On the last helix of this target, one phenylalanine offers its aromatic ring to anything that docks there. Acidic side chains share the helix with it, and the chain runs on to a short, mostly greasy tail. The target is an anti-sigma factor antagonist from the PVC group of bacteria, and the binder is an antibody Fv. Nothing here has been tested at the bench: structures and effects on binding alike are a model's predictions.

Target sequence: MKIEVRNESGVAIIKPDGRMDFNALSEFTGALNRSIQEGANKILIDFSSLEYMSSAGIRALMEGMKRLEPRHGVMAFCDLHPQIKELFEVVQLNKIFPIYSSEFEALDALMS

Starting binder, heavy then light chain: VH: EVQLVESGGGLVQPKGSLKLSCAASGFDFSNYGMNWVRQAPGKGLEWVARITNKLLGIVTYYADSVKDRFTISRDDSQSMLYLQMNNLKTEDTAMYYCVRALFAYWGQGTSVTVSS VL: DIQMTQSPASLSASVGETVTITCRASGNIGNDLAWFQQKQGKSPQLLVYNADKLFDGVPSRFSGSGSGTQYSLKINSLQPEDFGSYYCQHIYGGKATFGGGTKLEIK

Predicted structure:
């Protein structure tokens, strides 16, 4: 799995490419934790190239959110494939995290 | 789907006041910052003011040309953006646009003419 | 404050030609630059954001490029509907600044 990390207008954008199975989770968790540790308060996760996520992946997102809460940070998502969007709805992550249809819509809201 | 509709423009004398309104629909207004942009007849675009969303603390910013004369405000419960314009000058004559955050969505504008 | 200098101020070209419009900033703007098209009597429309990212629904014949202080909008294979005015824009410190505009006329 390949992970792209960039910064756009004060928003850290993390884009995993491929499958987030058990073996790939540590790479994603590492990228997420490094961005938070480096002081990112606004994190956008671009799922446009993510095909699969495990329950361990979901726990990693929740732990990242808990690390952002004390400094009023935000974790948001964009471009969810239908199967990932359905997973978010089943476990009600869509009630916890902002989800946007595109990177632009996310930046438009996060940079407001 | 996203709609921004300006109103309140008109003819006003120098040193007069005018309040512009923008009605927003088709999106969750409280999640987005808003701008006013103006365009004098035959001229280019000039940004006027910005107000951030609730998450960012509802902070205001102004162009130097309007600072201390114009006040941007919002009513999230009514999905309304406002521009209070005081001590108007002839150089404030322009079409005024209501614009969402990163400038992808614009209203059709409302015309303000400041003339004796 | 950052000043945005846009050139040329006006440009005439034929359908099918490739044109380039430039925008120069008085200081480094970190790719926080957008391009807009405004047709006669209409509101502006976003073409490019963050210097080189094409906004949804914009034809692929438009492209943005540049870094630091110098940025360009390129229109390949110019179409009749492309005539109008073009503006660059920078957002910094909560404020926004537009370039002076380029009027593109189709021969």
């Amino acid at each position: 799995m390949k992970i792209e990390v960039r910064n756009e207008s004060g928003v850290a954008i993390i884009k995993p490419d491929g499958r987030m199975d058990f073996n790939a989770l540590s790479e994603f968790t590492g990228a997420l934790n490094r961005s938070i540790q480096e002081g990112a308060n606004k994190i956008l996760i671009d799922f446009s190239s993510l095909e699969y996520m495990s329950s361990a992946g979901i726990r990693a997102l929740m732990e990242g959110m808990k690390r952002l809460e004390p400094r009023h940070g935000v974790m948001a998502f964009c471009d969810l494939h239908p199967q990932i969007k359905e997973l978010f709805e089943v476990v009600q992550l869509n009630k916890i995290f902002p989800i946007y249809s595109s990177e632009f819509e996310a930046l438009d809201a996060l940079m407001s | 789907e996203v709609q921004l509709v300006e109103s309140g423009g008109g003819l006003v004398q120098p040193k007069g006041s005018l309040k512009l309104s923008c009605a927003a629909s088709g999106f969750d207004f409280s999640n987005y910052g808003m701008n006013w942009v103006r365009q004098a007849p035959g001229k280019g675009l000039e940004w006027v003011a910005r107000i951030t969303n609730k998450l960012l603390g509802i902070v205001t910013y102004y162009a130097d040309s309007v600072k201390d004369r114009f006040t941007i405000s919002r009513d999230d419960s009514q999905s309304m953006l406002y521009l209070q314009m005081n001590n108007l000058k002839t150089e404030d004559t322009a079409m005024y646009y209501c614009v969402r955050a990163l400038f992808a969505y614009w209203g059709q504008g409302t015309s303000v003419t400041v003339s004796s | 404050d950052i000043q945005m200098t846009q050139s040329p101020a006006s440009l005439s070209a034929s359908v099918g030609e490739t044109v380039t419009i430039t925008c120069r900033a008085s200081g480094n703007i970190g790719n926080d630059l957008a391009w807009f098209q405004q047709k006669q009597g209409k509101s502006p429309q976003l073409l490019v954001y963050n210097a080189d990212k094409l906004f949804d629904g914009v034809p692929s014949r438009f492209s943005g490029s540049g870094s630091g202080t110098q940025y360009s909008l390129k229109i390949n294979s110019l179409q009749p509907e492309d005539f109008g005015s073009y503006y660059c824009q920078h957002i910094y410190g909560g404020k926004a600044t537009f370039g002076g505009g380029t009027k593109l006329e189709i021969k």

Binder residues carry the prefix H: or L:, and residues without one belong to the target. Numbering simply counts along each chain as shown, not by an antibody scheme. The phenylalanine is F104. In the starting model it is packed by H:L102, H:A104, L:L46, L:Y49 and L:F55, while H:R100 forms salt bridges with E105 and D108. This design is the first template, and each variant is compared with the template of the moment.

## Variant 1: H:Y32F and L:D32R

H:Y32, in the first heavy-chain loop, packs on D108 and A109. L:D32, in the first light-chain loop, hydrogen-bonds to S9. Assuming the binder acquires both mutations, the complex is predicted to be about as stable as before, so the template stays. H:F32 keeps the packing on D108 and A109, and L:R32 now packs on S9. Hydrogen bonds from H:R50 to the M111 backbone and between the H:N53 and S112 backbones disappear. The ring at H:32 probably matters more than its hydroxyl.

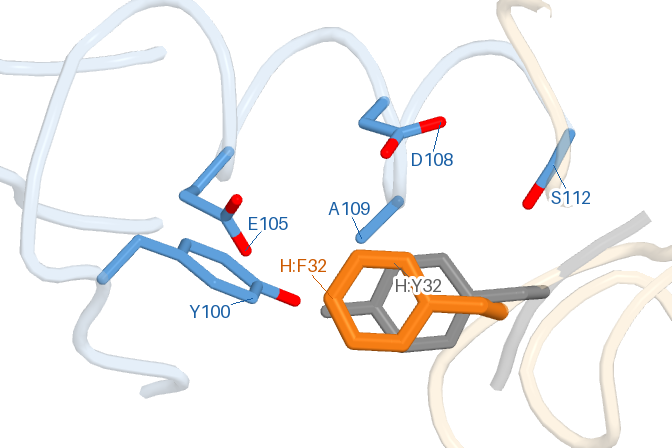
Close-up of H:Y32F near Y100, E105, D108, A109 and S112, with the old side chain gray, the new one orange and the target's residues blue. Only one of the repeated predictions is pictured each time, with dashes for its possible hydrogen bonds; only those that persist from model to model count as bonds in the text.

## Variant 2: H:R100Y and L:Y49S

H:R100, in the third heavy-chain loop, holds the salt bridges to E105 and D108. L:Y49, a framework residue, packs on F104. The double variant is predicted to lose a great deal of affinity for the target, and the template stands. The model finds no placement it trusts, so there are no new contacts to read. Tyrosine cannot replace a positive charge facing two acids, which is a likely part of the loss, but L:Y49S changes at the same time.

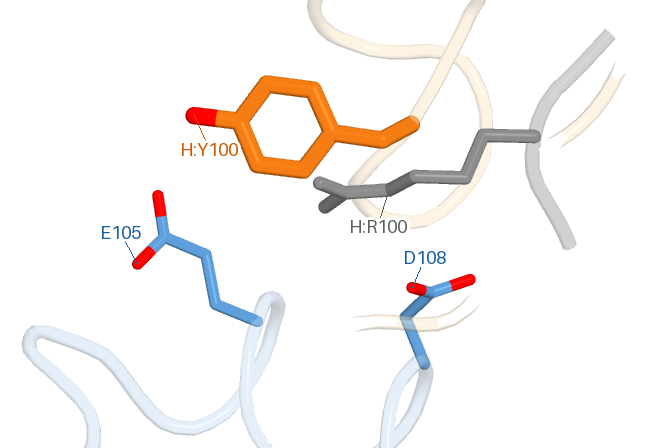
Close-up of H:R100Y with E105 and D108.

## Variant 3: H:G33I and H:T52E

The backbone of H:G33 hydrogen-bonds to S112, and H:T52, in the second heavy-chain loop, packs on the same residue. Substitution set H:G33I, H:T52E; predicted standing against the template: falls far below it. The template is unchanged, and again the model cannot settle on a pose. Isoleucine puts bulk where glycine has none, which may crowd the approach to S112. The new charge at H:52 could be as much to blame.

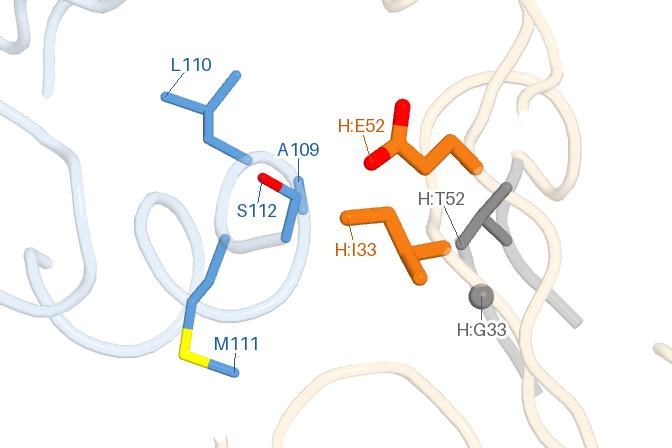
Close-up of H:G33I and H:T52E near A109, L110, M111 and S112.

## Variant 4: H:Y32F and H:N53S

H:Y32F returns with a different partner. The H:N53 side chain hydrogen-bonds to the backbone of A109, and its backbone bonds to that of S112. Assuming the binder acquires the pair, the complex should be about as stable as before by the model's reckoning, and the template stays. H:F32 packs as tyrosine did, while H:S53 only grazes A109. Hydrogen bonds from H:G33 to S112, H:R50 to the M111 backbone and H:Y105 to E105 are lost. H:L55 gains packing on P98 and H:L56 on L110, and these greasy contacts may offset the polar losses.

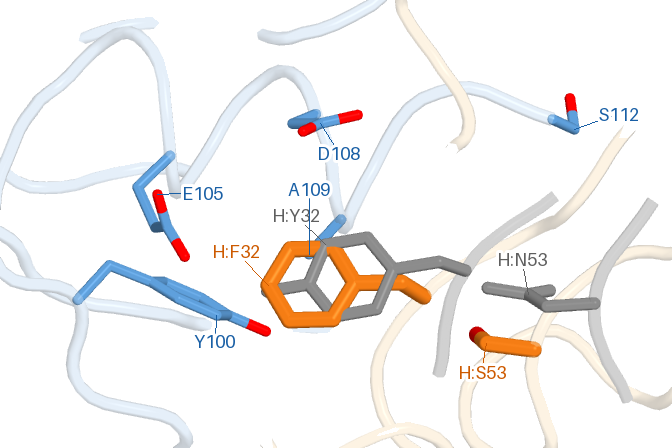
Close-up of H:Y32F and H:N53S near Y100, E105, D108, A109 and S112.

## Variant 5: H:Y32L and H:N53T

The same two positions change again, starting from the same contacts: packing on D108 and A109 from H:Y32, and hydrogen bonds to the A109 and S112 backbones from H:N53. This variant is predicted to lose much of its affinity for the target, so the template holds. No reliable pose emerges. Leucine is greasy but lacks the aromatic ring that phenylalanine keeps, which may be why it fares worse here, though H:N53T is not tested apart from it.

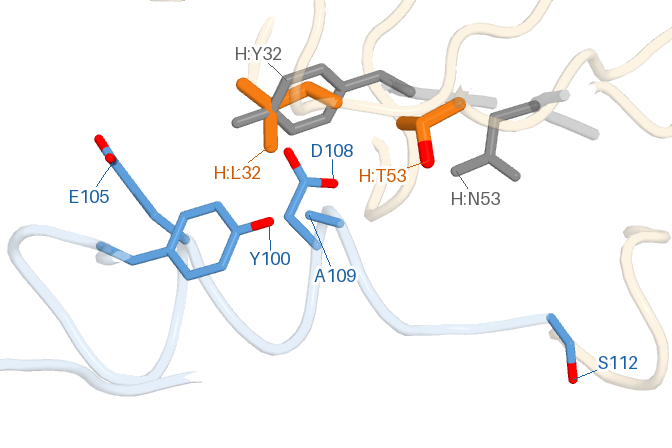
Close-up of H:Y32L and H:N53T near Y100, E105, D108, A109 and S112.

## Variant 6: L:Y49A and L:D56Y

L:Y49 packs on F104. L:D56, in the second light-chain loop, has no lasting contact with the target. Substitution set L:Y49A, L:D56Y; predicted standing against the template: roughly matches it. The template is kept. Neither new side chain touches the target steadily, and packing of H:L102 on L107 and of L:L46 on F104 also goes. F104 still has other greasy partners, which may be why losing the tyrosine ring costs so little.

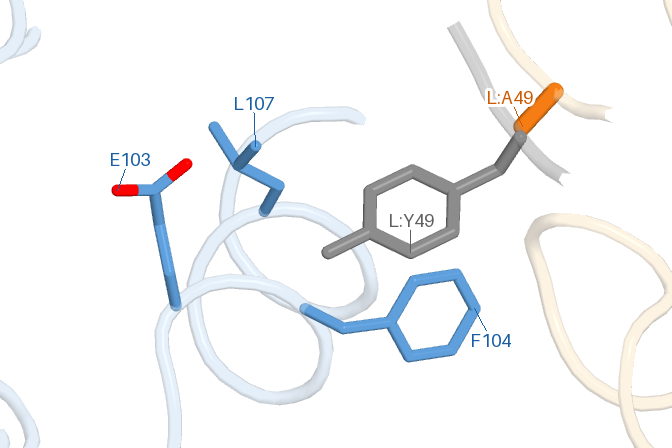
Close-up of L:Y49A near E103, F104 and L107.

## Variant 7: H:N31G, H:Y32N, H:G33R and L:Y49A

Three neighbors in the first heavy-chain loop change together with L:Y49. H:N31 merely grazes A109 and S112, H:Y32 packs on D108 and A109, the H:G33 backbone bonds to S112, and L:Y49 packs on F104. Assuming the binder acquires all four, the complex is predicted to be far less stable, and the template stays. The model offers no dependable pose. Because L:Y49A is tolerated in variant 6, the heavy-chain changes are the likelier cause, but they cannot be told apart.

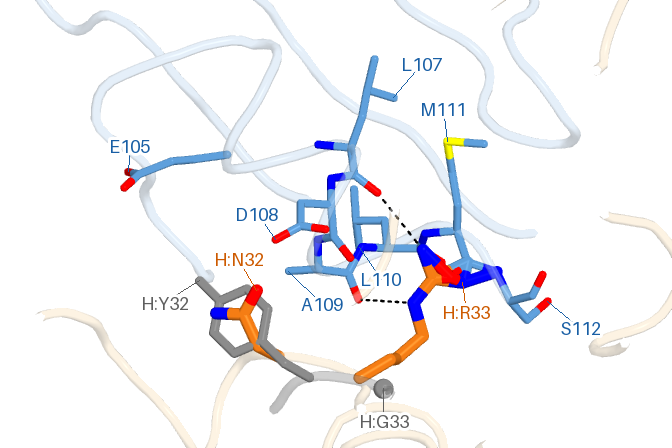
Close-up of H:G33R and H:Y32N near E105, L107, D108, A109, L110, M111 and S112.

## Variant 8: H:N53Q and H:A101G

H:N53 bonds to the backbones of A109 and S112, and H:A101, in the third heavy-chain loop, packs on D108. The double variant is predicted to gain affinity for the target, and both mutations carry forward into a new template. H:Q53 keeps its side-chain hydrogen bond to the A109 backbone, while H:G101 only brushes D108. H:R50 moves its hydrogen bond from the M111 backbone to that of S112 and packs there too. H:L56 trades S112 for L110, and the H:G33 bond to S112 is lost. Glutamine retains the amide of asparagine, which fits the surviving bond, but the share due to each mutation is unknown.

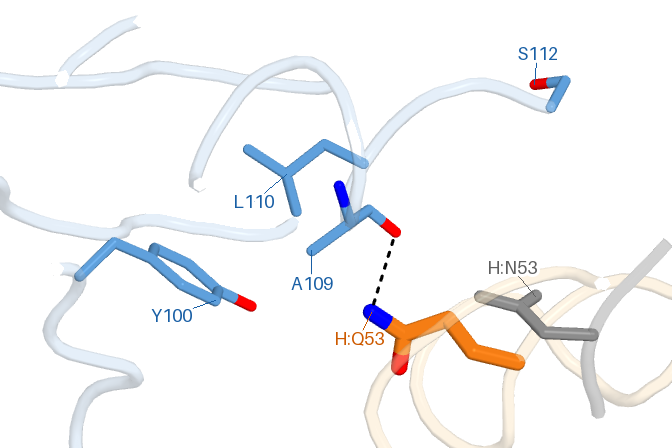
Close-up of H:N53Q near Y100, A109, L110 and S112.

## Variant 9: H:Q53G, H:L55E, H:G101Q and L:D32T

In the new template, H:Q53 bonds to the A109 backbone, H:L55 packs on V74 and P98, H:G101 skims D108, and L:D32 bonds to the S9 backbone. Substitution set H:Q53G, H:L55E, H:G101Q, L:D32T; predicted standing against the template: underperforms it. The template stays. H:Q101 does gain a hydrogen bond to the D108 backbone and packing on M111, but H:G53 and H:E55 hold nothing steadily and L:T32 only grazes S9. H:Y32 loses a hydrogen bond to E105, and H:R50 and H:T52 no longer pack on S112. A charged glutamate is a poor match for greasy V74 and P98, one plausible cause among four changes.

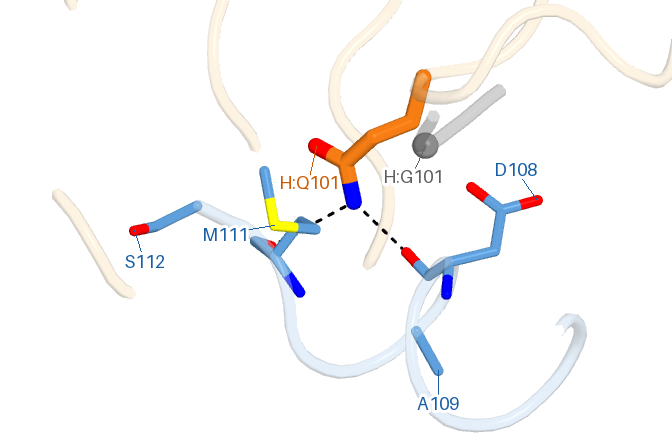
Close-up of H:G101Q near D108, A109, M111 and S112.

## Variant 10: H:L55Y, H:A104V, H:Y105F and L:F55D

H:L55 packs on V74 and P98, H:A104 and L:F55 both pack on F104, and H:Y105 hydrogen-bonds to E105. Assuming the binder acquires these four mutations, the complex is expected to be much less stable, and the template is retained. No pose can be trusted. Aspartate sets a charge where an aromatic ring met F104, which probably hurts, but any of the other three may contribute.

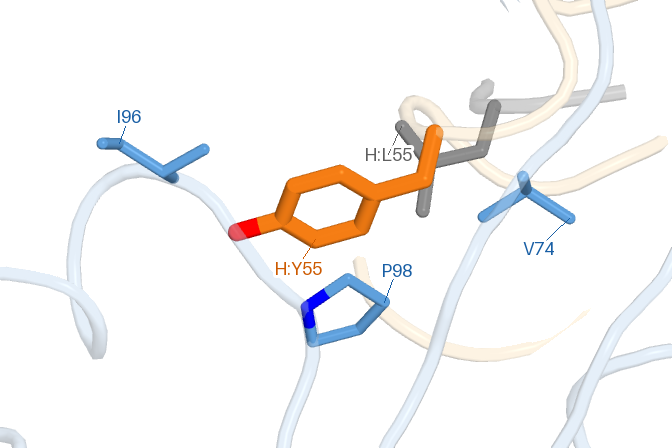
Close-up of H:L55Y near V74, I96 and P98.

## Variant 11: L:N50S and L:G94Y

L:N50, in the second light-chain loop, hydrogen-bonds to E8 and S9. L:G94, in the third, only skims S112. This variant is predicted to lose affinity for the target, and the template remains. L:S50 keeps the bond to E8 but not the one to S9, and L:Y94 lightly touches K42 and M111. H:R50 lets go of S112, and H:L56 moves from L110 to S112, while the backbones of H:G33 and H:Q53 gain bonds to S112. Serine is shorter than asparagine, which may explain the missing S9 bond; the effect of L:G94Y is not separated.

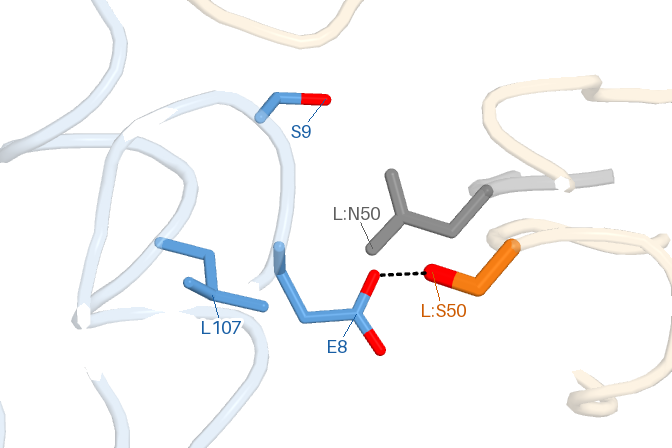
Close-up of L:N50S near E8, S9 and L107.

## Variant 12: H:L102Y and L:F55L

H:L102 packs on F104, L107, D108 and M111, and its backbone hydrogen-bonds to D108. L:F55 packs on F104. Substitution set H:L102Y, L:F55L; predicted standing against the template: falls below it. The template does not change. H:Y102 keeps every one of those contacts and adds a hydrogen bond to S9, and L:L55 still packs on F104. Elsewhere H:Y32 loses its bond to E105, and H:L56 swaps L110 for S112. The contacts do not clearly explain the drop.

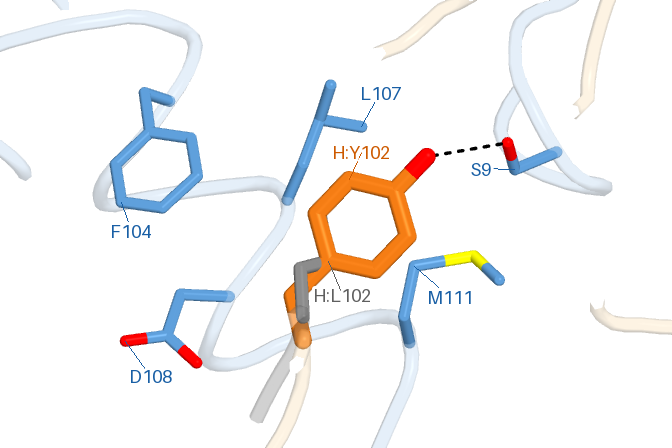
Close-up of H:L102Y near S9, F104, L107, D108 and M111.

## Variant 13: H:N31M and H:L56H

H:N31 grazes Y100 and A109, and H:L56 packs on L110. Assuming the binder acquires both mutations, the complex is predicted to be about as stable as before, and the template stays. H:M31 also makes only glancing contact, with P98 as well as Y100 and A109. H:H56 hydrogen-bonds to the L110 backbone and packs on M111. The H:G33 backbone regains S112, while H:R50 returns to the M111 backbone and, like H:T52, leaves S112. Histidine can both pack and hydrogen-bond, which may be how it stands in for leucine.

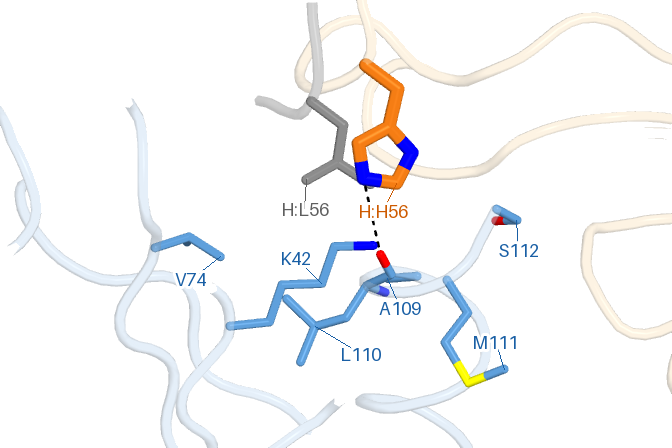
Close-up of H:L56H near K42, V74, A109, L110, M111 and S112.

## Variant 14: H:Y32F and H:L102M

In this template H:Y32 hydrogen-bonds to E105 and packs on D108 and A109. H:L102 packs on F104, L107, D108 and M111, with its backbone bonded to D108. The double variant is predicted to gain affinity for the target, and both mutations join the template. H:F32 packs on E105, D108 and A109, H:M102 keeps all of leucine's contacts, and H:R100 loses its salt bridge with E105. The contacts show no clear source for the gain. H:Y32F came out level in two earlier pairings, so H:L102M is a fair suspect, though not an isolated one.

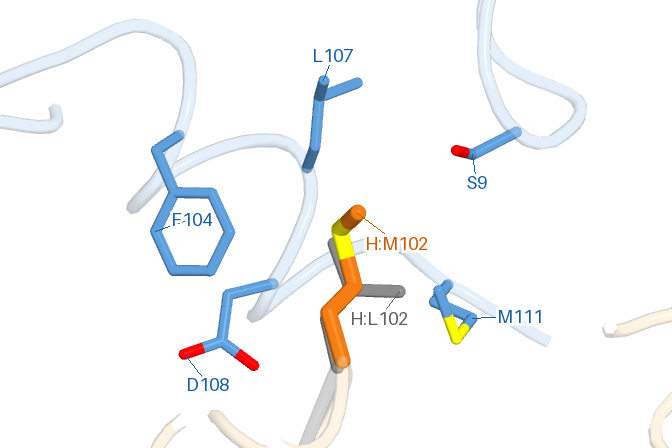
Close-up of H:L102M near S9, F104, L107, D108 and M111.

## Variant 15: H:R50F and H:A104E

H:R50, in the second heavy-chain loop, packs on M111 and hydrogen-bonds to the S112 backbone. H:A104 packs on F104. Substitution set H:R50F, H:A104E; predicted standing against the template: far below it. The template is kept, and the model reaches no firm pose. Phenylalanine's side chain cannot make arginine's hydrogen bond, a probable cost, yet a charged glutamate beside F104 may matter as much.

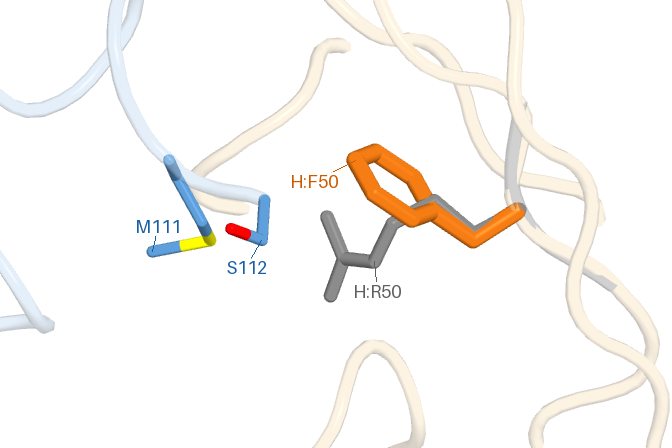
Close-up of H:R50F near M111 and S112, with the variant laid onto the earlier design's pose.

## Variant 16: H:N31D, H:Q53S, L:D32R and L:K53R

H:N31 grazes A109, H:Q53 bonds to the A109 backbone, and L:D32 bonds to the S9 backbone. L:K53, in the second light-chain loop, sits near the like charge of R6. Assuming the binder acquires all four, the complex is predicted to be more stable, and all four enter the template. H:D31 hydrogen-bonds to Y100, H:S53 pairs backbone to backbone with S112, and L:R32 packs on S9 and M111. L:R53 stays near R6 but forms salt bridges with E8 and E103. H:F32 trades E105 for Y100, the H:G33 backbone regains S112, and H:R50 and H:T52 lose contacts there. Arginine between two acids is a sensible source of gain, though the four are not separated.

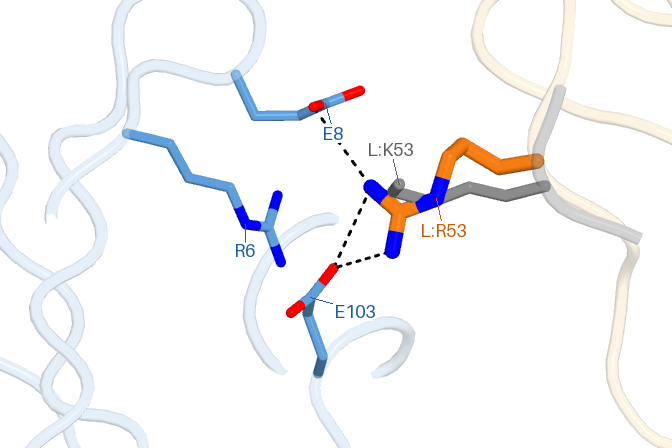
Close-up of L:K53R near R6, E8 and E103.

## Variant 17: H:A104T, H:Y105H, L:R32W and L:N50Y

H:A104 packs on F104, H:Y105 hydrogen-bonds to E105, L:R32 packs on S9 and M111, and L:N50 hydrogen-bonds to E8. This variant is predicted to lose most of its advantage in affinity, ranking far below the template, which stays. H:T104 packs on F104 and D108 and bonds to D108, but H:H105 holds nothing steadily. L:W32 and L:Y50 both pack on M111. H:F32 regains E105, while H:M102 shifts to S112 and leaves F104, L107 and D108. Two bulky aromatics in the light chain may push the helix out of place, but the four mutations cannot be untangled.

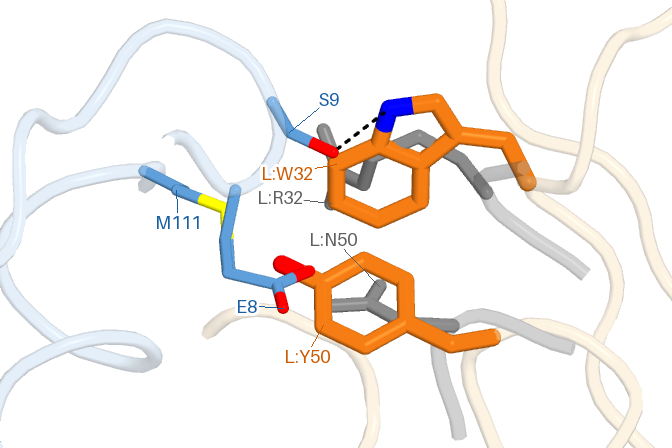
Close-up of L:N50Y and L:R32W near E8, S9 and M111.

## Variant 18: H:L56F and L:N31D

H:L56 packs on M111 and S112, and L:N31, in the first light-chain loop, hydrogen-bonds to S9. Substitution set H:L56F, L:N31D; predicted standing against the template: about level with it. The template is unchanged. H:F56 packs on K42, L110 and S112. L:D31 has no steady contact, but L:N50 picks up a hydrogen bond to S9, which may cover the loss.

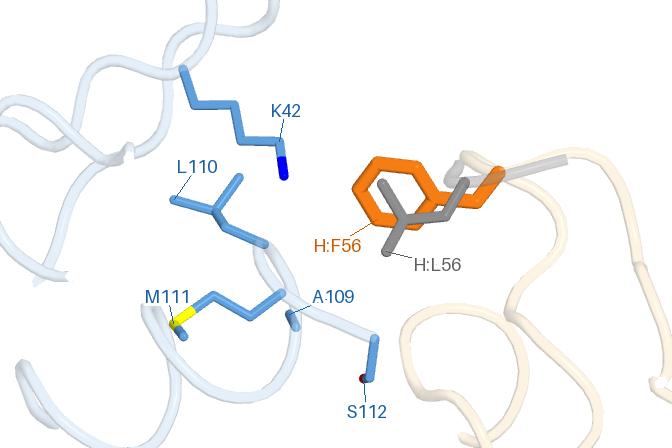
Close-up of H:L56F near K42, A109, L110, M111 and S112.

## The final design

The best design overall is variant 16, which carries H:N31D, H:Y32F, H:N53S, H:A101G, H:L102M, L:D32R and L:K53R. It is predicted to bind far better than the starting antibody.

Final binder, heavy then light chain: VH: EVQLVESGGGLVQPKGSLKLSCAASGFDFSDFGMNWVRQAPGKGLEWVARITSKLLGIVTYYADSVKDRFTISRDDSQSMLYLQMNNLKTEDTAMYYCVRGMFAYWGQGTSVTVSS VL: DIQMTQSPASLSASVGETVTITCRASGNIGNRLAWFQQKQGKSPQLLVYNADRLFDGVPSRFSGSGSGTQYSLKINSLQPEDFGSYYCQHIYGGKATFGGGTKLEIK

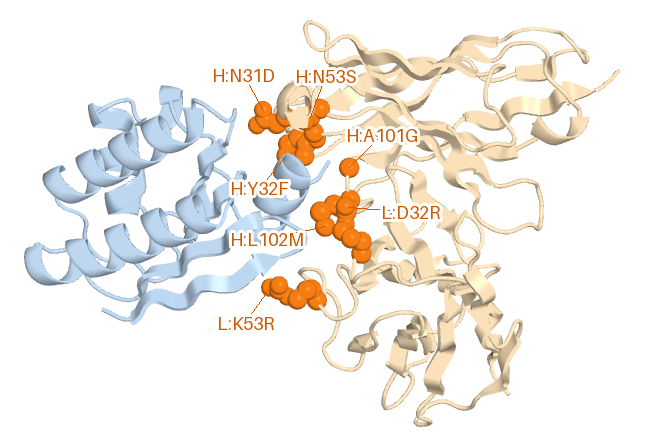
The whole final complex, with the target pale blue, the binder pale orange and the side chains that differ from the start shown as orange spheres.

## What this target wants from a binder

The predictions favor a greasy cradle around F104, with charge placed to meet the acids beside it. At H:102, leucine and methionine both serve, while tyrosine appears only in a weaker pair. H:104 looks best left as alanine, since valine, glutamate and threonine all sit in variants that fall far. L:55 favors phenylalanine, but L:49 can shrink to alanine in at least one setting.

Arginine suits H:100, facing E105 and D108, and L:53, facing E8 and E103. Tyrosine at H:105 and asparagine at L:50 also look worth keeping for their polar contacts with E105 and E8. H:32 wants an aromatic ring, with or without the hydroxyl, and H:33 seems to want glycine beside S112. H:50 favors arginine, and H:55 a greasy leucine against V74.

Some positions are more forgiving. H:53 accepts asparagine, glutamine or serine, and H:56 accepts leucine, histidine or phenylalanine. What to avoid is bulk at H:33, loss of the ring at H:32, and acidic side chains against F104 or V74. Most of these warnings come from mutations made together, so they are leads to test one at a time.